Reading the interface of a minibinder for an SMI1/KNR4 family protein

A methionine, with its flexible, greasy side chain, sits in a loop near a short strand of the target, a bacterial SMI1/KNR4 family protein. A 65-residue minibinder is designed against this site. All structures and changes in binding come from a computer model assessing predicted interfaces, and none is measured.

Target sequence: MWKKFIKDISSDYIFKNPANISDLEQLESIFKIKLPTELKTFLNETDGVYGEYGCPLIWSSNQIQQENINIRSHKELNDFCMTFESLFFFSDAGNGDLFAYAVTKNGTIEKGDIYVWNHENDSRTWVAPSLQKFIEWWNQGKITI

Starting binder sequence: MTKEELEAIADELNASGKANAYVEYEERLDDWQLVVDYIHPKTGKPRKSIWSADFPEIEYSYILR

This is the structural model for those sequences.
Amino acid sequence: MWKKFIKDISSDYIFKNPANISDLEQLESIFKIKLPTELKTFLNETDGVYGEYGCPLIWSSNQIQQENINIRSHKELNDFCMTFESLFFFSDAGNGDLFAYAVTKNGTIEKGDIYVWNHENDSRTWVAPSLQKFIEWWNQGKITI
Amino acid sequence: MTKEELEAIADELNASGKANAYVEYEERLDDWQLVVDYIHPKTGKPRKSIWSADFPEIEYSYILR
């Protein structure tokens, strides 16, 4: 259970109601992807998780939708970065950098690995082998950005 | 991408005269990554981009322009 896992890490996180199935279907339709199993099961338990002062651990389905639309439509970034269609963002590091799954040219997320997009230089580097390890390592301060 | 594929990208970038590129091993990932030093075409300032080998798409043509 995602809630139990996160509560065991810290009692300070705020959970939300489960995402509606229609919200998850909308994400898949808009971006023409299948959600990774871990992210889908996470959002089915809680539609985002937020920490102290509203800082997100994992965005809600609505925030995931809006943030991915915003960055994919940003003309200037798209002129000087690789395509953002290869990234599906789900959280932020608090400094402008964003965490994402990688999306293939076929529109599939074939790996559960987590990457960070560096907003200053468009680096796209691996940070964790799964969403669970991402949450664990991020809270332990083991992910350096 | 394989190490050899990343090295081919690095060779193209280096031959262009518009970047300094190299492939390095990243122990945390247990895989390779491409490092590219170039000049940001908009700001004119140095930019260093790093892309993991297992990232499914590396598009670098904007550096060559």

Residues numbered up to 65 below are the binder's, and all higher numbers, including that methionine, M82, are the target's. The starting design is the current lead at the outset. Substitutions are carried forward only if they improve on the lead.

Round 1. Problem: On the binder's third strand, R47 hydrogen-bonds to the backbone of target F80 and rests against N121, while S49 bonds to the N121 backbone. Would R to M at position 47 and S to N at position 49 be expected to raise or lower binding? Solution: Lower it, most likely. Both new residues touch N121, and N49 keeps the backbone bond. The bond to F80 disappears, as does binder K42's salt bridge to E76, and these losses may explain the drop in this pose.

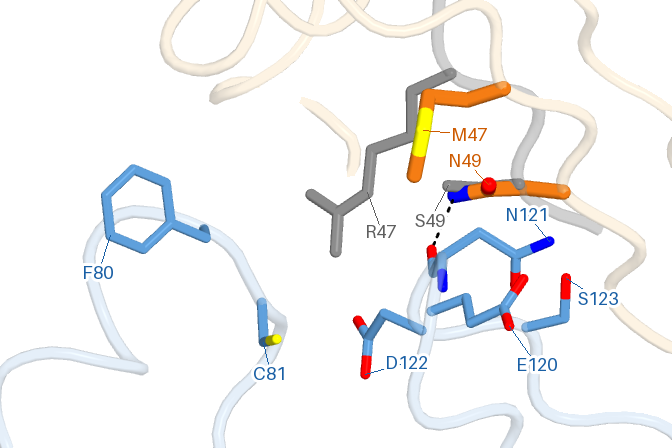
R to M at position 47 and S to N at position 49, with old side chains gray, new ones orange, and target residues including F80 and N121 blue. Throughout, dashed lines are the polar contacts of just the one model drawn; the text counts only contacts that most of the models share.

Round 2. Problem: Loop residue P56 touches target A102 and T104, and Y62, on the second helix, lies against F80, C81 and M82. With P to G at position 56 and Y to F at position 62, where does predicted binding stand? Solution: Far behind the current lead. The model finds no reliable pose. Glycine may loosen the loop, though the missing tyrosine hydroxyl could also matter.

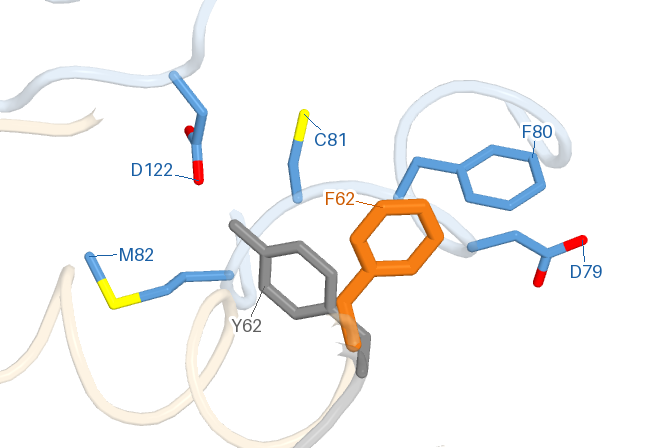
Y to F at position 62, laid onto the earlier pose, near target F80, C81 and M82.

Round 3. Problem: Loop residue S52 pairs its backbone with target R124 and bonds to the W126 backbone, while Y62 covers F80 through M82. Say whether S to H at position 52 and Y to D at position 62 raise predicted binding. Solution: They don't; they lower it sharply, leaving the placement uncertain. Histidine may crowd the strand pairing, and aspartate suits a greasy patch poorly.

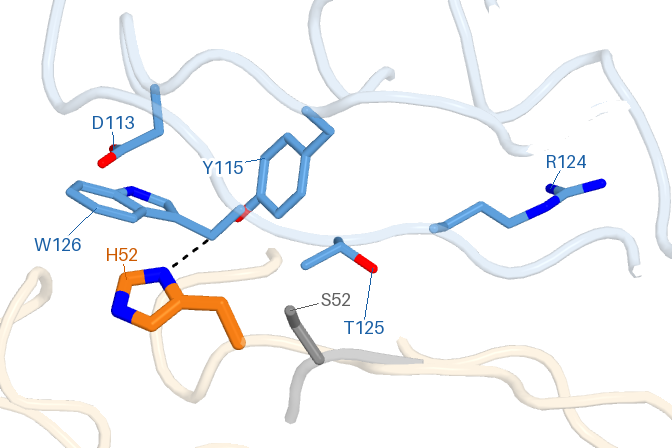
S to H at position 52, near target Y115, R124 and W126.

Round 4. Problem: In the second helix, E57 touches target K105 and E59 touches M82. With E to Q at position 57 and E to Y at position 59, would the binder be expected to lose grip? Solution: Yes, its modelled grip loosens greatly, and no dependable pose emerges. Removing negative charge near K105 and R124 may hurt, but that is a guess.

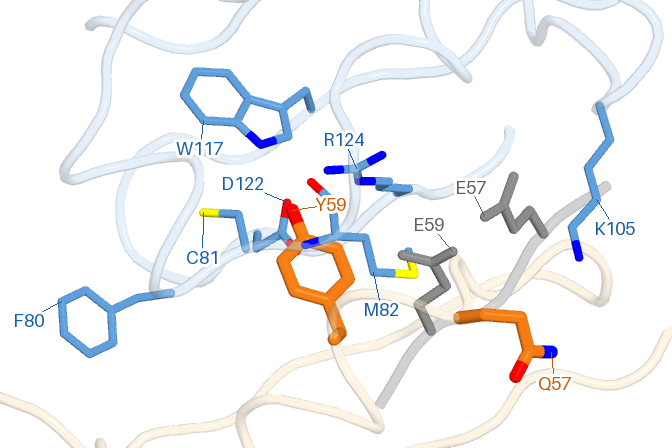
E to Q at position 57 and E to Y at position 59, laid onto the earlier pose, near target M82, K105 and R124.

Round 5. Problem: P56 and E57 lean on target A102, T104 and K105. True or false: P to Y at position 56 and E to S at position 57 would boost predicted affinity. Solution: False; it falls steeply, with no clear docking. Both variants lacking P56 fare badly, so its rigid ring may shape the turn into the helix.

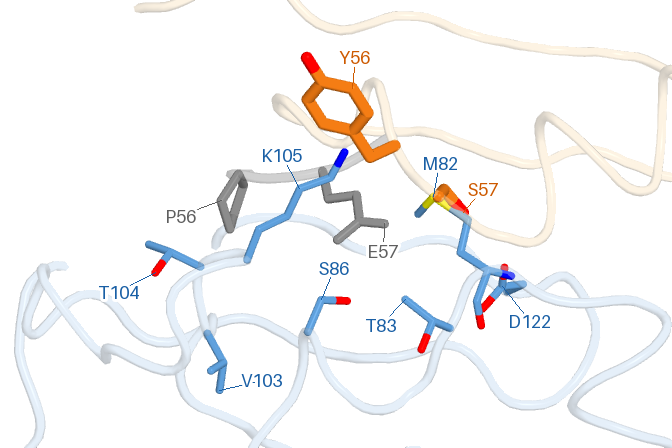
P to Y at position 56 and E to S at position 57, laid onto the earlier pose, near target T104 and K105.

Round 6. Problem: S52 bonds to the target strand, and helix residue I58 sits against M82. Would S to R at position 52 and I to Q at position 58 be expected to raise or lower binding? Solution: Lower it considerably. The model cannot place this binder with confidence. Arginine may be too large here, and glutamine offers M82 a less greasy partner.

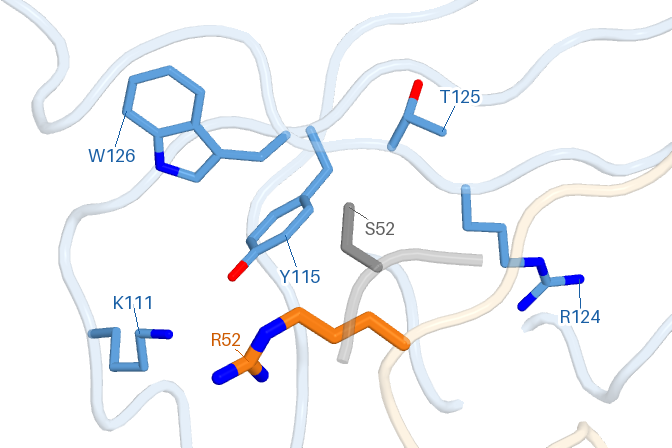
S to R at position 52, laid onto the earlier pose, near target Y115, R124 and W126.

Round 7. Problem: Strand residue W51 nestles against target M82, S123 and R124 and bonds to the D122 backbone. Y62 also touches M82. Where do W to R at position 51 and Y to N at position 62 leave predicted binding? Solution: Far behind the current lead, without a trustworthy pose. Stripping both aromatic rings from around M82 probably costs nonpolar contact.

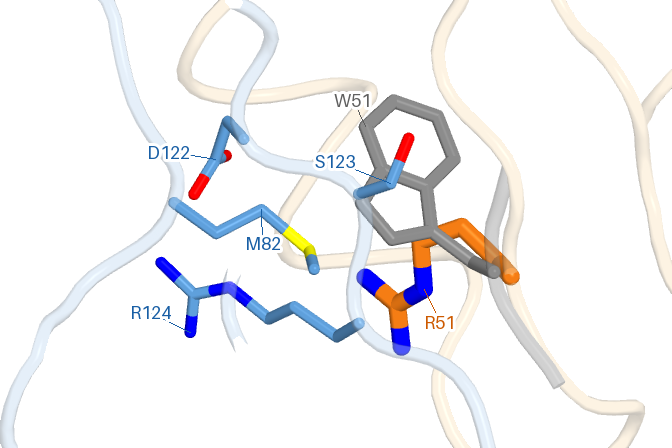
W to R at position 51, laid onto the earlier pose, near target M82 and R124.

Round 8. Problem: Loop residue R28 bonds to the backbone of target K142. In another loop, D54 forms a salt bridge with K111 and a hydrogen bond with Y115, though it sits near the like-charged D113. Say whether R to V at position 28 and D to F at position 54 raise predicted binding. Solution: They don't; it drops heavily and the pose becomes doubtful. The lost polar bonds may outweigh any relief from repulsion.

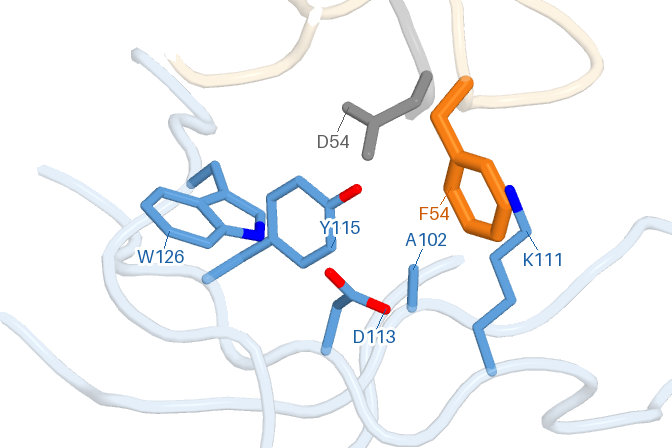
D to F at position 54, near target K111, D113 and Y115.

Round 9. Problem: S52 meets target R124 and W126, and E57 meets K105. With S to W at position 52 and E to N at position 57, would the modelled grip weaken? Solution: Yes, greatly, and no convincing complex forms. Tryptophan may not fit where serine does, although the charge lost at 57 is another candidate.

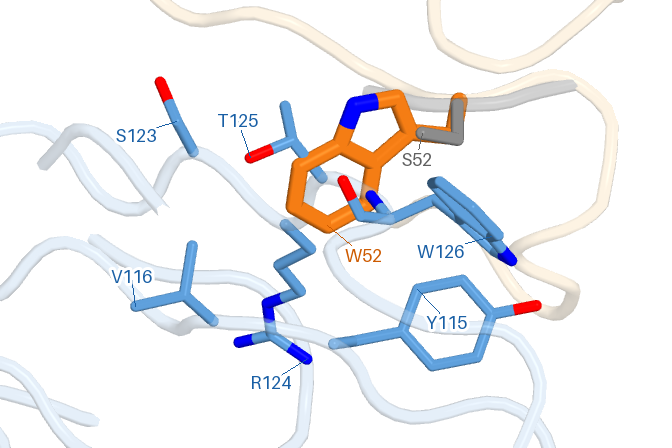
S to W at position 52, laid onto the earlier pose, near target Y115, R124 and W126.

Round 10. Problem: S52 bonds to the target strand while E59 rests on M82. True or false: S to D at position 52 and E to T at position 59 would boost predicted affinity. Solution: False; it goes far down, with the pose unresolved. Every replacement for S52 is larger and fares badly, suggesting limited room, but each comes with a second substitution.

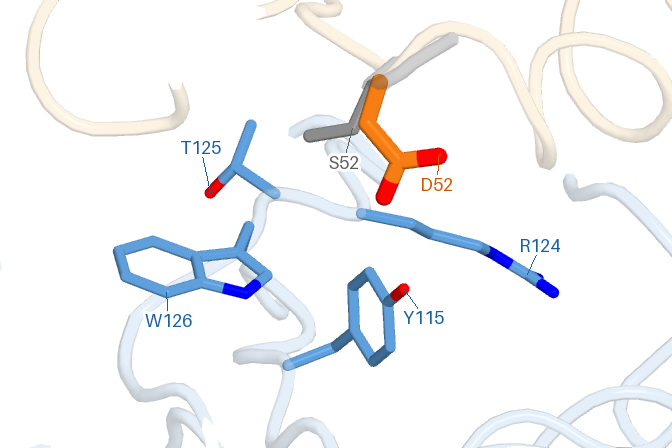
S to D at position 52, laid onto the earlier pose, near target Y115, R124 and W126.

Round 11. Problem: R47 reaches target F80 and N121, and E59 touches M82. Would R to N at position 47 and E to R at position 59 be expected to raise or lower binding? Solution: Neither; it would likely stay about the same, so the lead stands. N47 only grazes E120 and N121, and binder K42 loses its salt bridge. R59, however, bonds to the backbones of N78 and C81 while still lying against M82. Gains and losses seem to cancel.

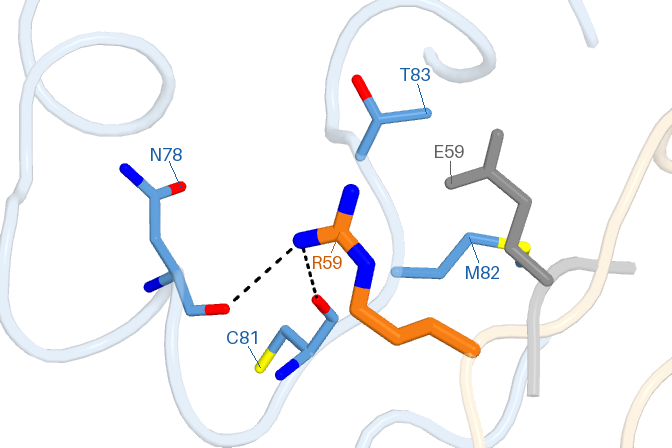
E to R at position 59, near target N78, C81 and M82.

Round 12. Problem: Loop residue K42 touches target F80 and forms a salt bridge with E76, and Y62 spans F80 through M82. Where do K to F at position 42 and Y to V at position 62 put predicted binding? Solution: Behind the current lead. F42 keeps only F80 and V62 only M82. The pose shifts, bringing binder E26 and R28 onto W126, but this apparently fails to repay the lost salt bridge and hydrogen bonds to F80 and N121.

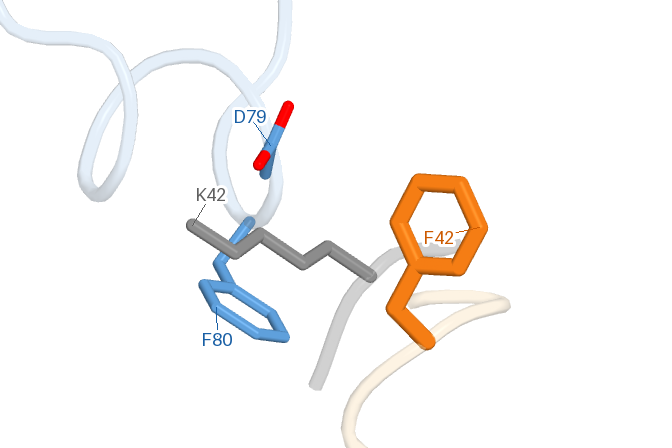
K to F at position 42, with the old binder laid onto the new pose, near target D79 and F80.

Round 13. Problem: R47 bonds to the backbone of target F80, and E59 leans on M82. Say whether R to F at position 47 and E to S at position 59 raise predicted binding. Solution: They don't; they lower it greatly, and the model settles on no firm pose. Serine may be too short to supply the contact that glutamate or arginine makes, but the phenylalanine could equally be responsible.

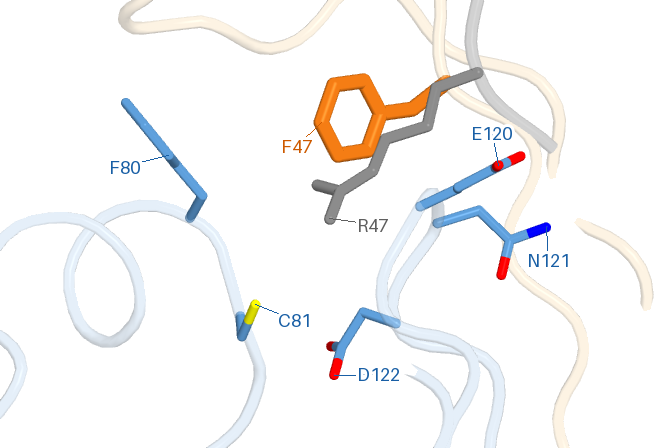
R to F at position 47, near target F80 and N121.

Round 14. Problem: S49 bonds to the backbone of target N121. Its neighbour I50 makes backbone bonds to S123 and R124 and lies against T125. With S to Q at position 49 and I to L at position 50, is the binder expected to lose grip? Solution: Yes, by a wide margin, with no credible placement. Isoleucine branches next to the backbone and favors strands more than leucine does, so the pairing may suffer.

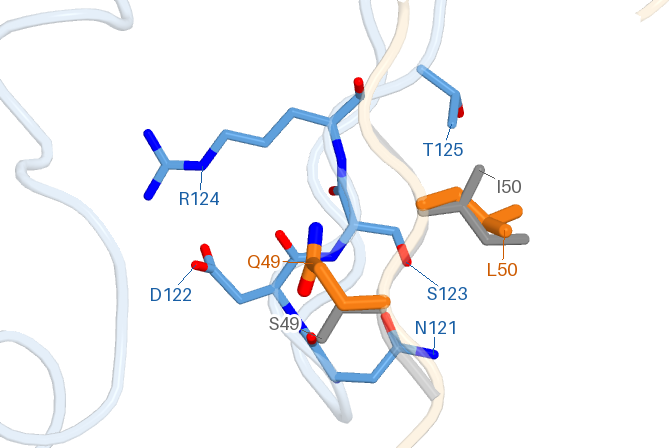
S to Q at position 49 and I to L at position 50, laid onto the earlier pose, near target N121 through T125.

Round 15. Problem: K42 pairs with target E76, and both K42 and Y62 touch F80. True or false: K to L at position 42 and Y to N at position 62 would boost predicted affinity. Solution: False; it goes down. L42 still touches F80 but cannot form the salt bridge, N62 merely brushes D79 through C81, and binder R47 loses its bond to F80. A thinner hold on this region is the likely cause.

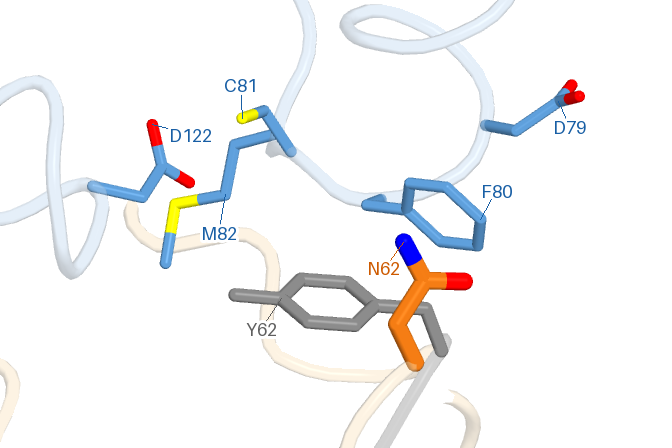
Y to N at position 62, near target D79 through M82.

Round 16. Problem: Loop residue L29 rests on target W126, and I50 lies along S123 through T125. Would L to W at position 29 and I to E at position 50 be expected to raise or lower binding? Solution: Lower it steeply, leaving no well-defined pose. Glutamate may unsettle the strand pairing, or tryptophan may crowd W126.

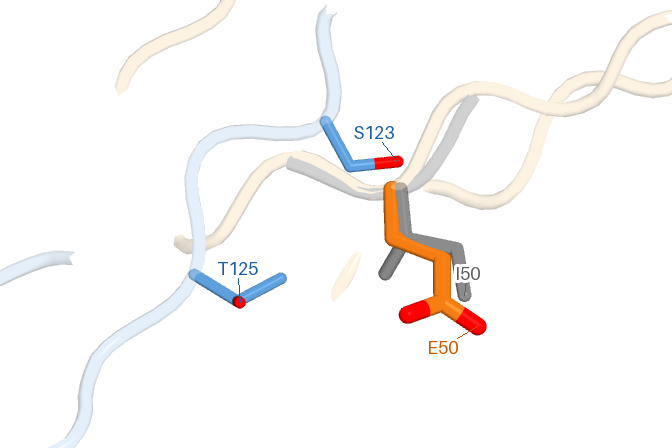
I to E at position 50, laid onto the earlier pose, near target S123 and T125.

Round 17. Problem: R28 bonds to the backbone of target K142, and Y62 covers F80 through M82. Where does predicted binding stand with R to L at position 28 and Y to D at position 62? Solution: Behind the current lead. In a shifted pose, L28 meets W126 and W137, but D62 reaches only M82, and binder H40 and P41 leave F80. The contact gained around the tryptophans seems not to cover the loss around F80.

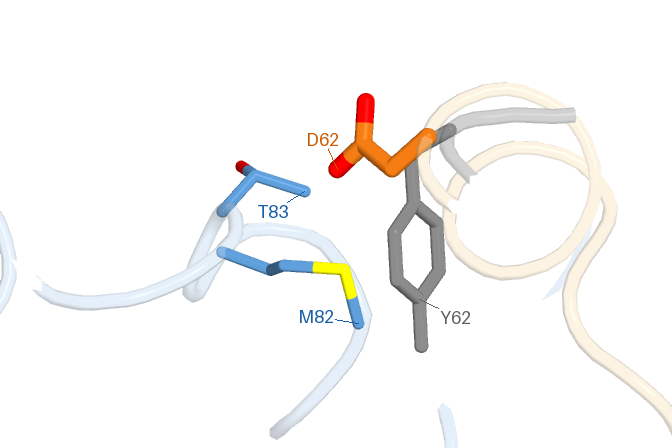
Y to D at position 62, with the old binder laid onto the new pose, near target M82 and T83.

Round 18. Problem: H40, on the second strand, lies against target F80, and S49 bonds to the N121 backbone. Say whether H to N at position 40 and S to N at position 49 raise predicted binding. Solution: They do, and this variant becomes the current lead. The pose shifts: N40 bonds to the F80 backbone, while N49 lies against R124 and bonds to its backbone. Binder E26 and R28 reach W126, and R28 also meets W137, although the K42 salt bridge goes. The short amides probably suit these exposed backbone groups. N49 also appears in round 1, so its value seems to depend on its partners.

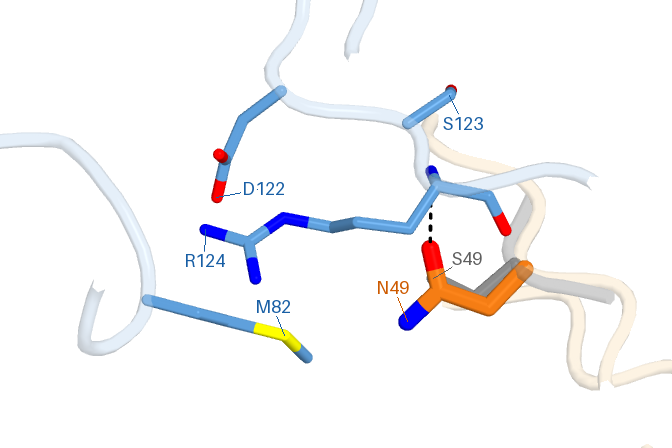
S to N at position 49, with the old binder laid onto the new pose, near target S123 and R124.

Round 19. Problem: In the new lead, R47 touches target M82, D122 and S123 and forms a salt bridge with D122, while W51 lies against A102, Y115 and R124. With R to M at position 47 and W to Y at position 51, would the modelled grip weaken? Solution: No, it tightens, and both substitutions are kept. M47 stays against M82 and D122 without the salt bridge, and Y51 only skims Y115 and R124. Those contacts alone do not explain the gain. It may come from the strand seating better, since binder P46 and K48 gain backbone bonds to N121 and T125.

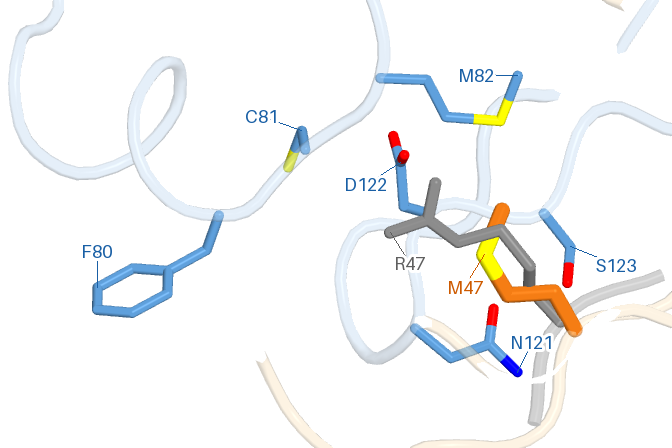
R to M at position 47, near target M82 and D122.

The best design overall is the round 19 variant, carrying N40, M47, N49 and Y51. It has a confidently modelled interface and is predicted to bind far better than the start.

Final binder sequence: MTKEELEAIADELNASGKANAYVEYEERLDDWQLVVDYINPKTGKPMKNIYSADFPEIEYSYILR

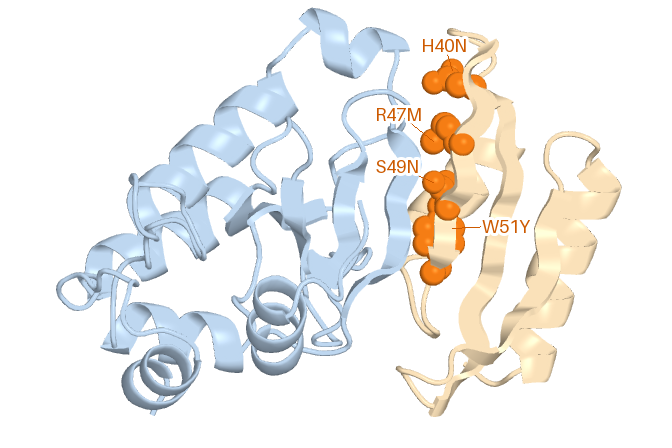
The final complex, with the target pale blue, the binder pale orange, and side chains that differ from the start shown as orange spheres.

The predictions favor a binder whose strand, from positions 46 to 50, makes backbone hydrogen bonds along target N121 through W126. They favor isoleucine at 50 against T125, and a small serine at 52, which finally bonds to D113 and Y115. Asparagines at 40 and 49 suit the backbones of F80 and R124. Target M82 is best surrounded by large, mostly nonpolar side chains, here Y38, M47, Y62 and I63, with E59 alongside forming a salt bridge to R124. Binder E26, R28, L29 and Q33 cover target W126.

The predictions disfavor larger residues at 52, replacing I50, P56 or Y62, and giving up contact with F80. Every substitution is tested in a pair, so these preferences are inferences. They also depend on context: M47 and N49 together lower predicted binding in the starting design, yet both belong to the best one.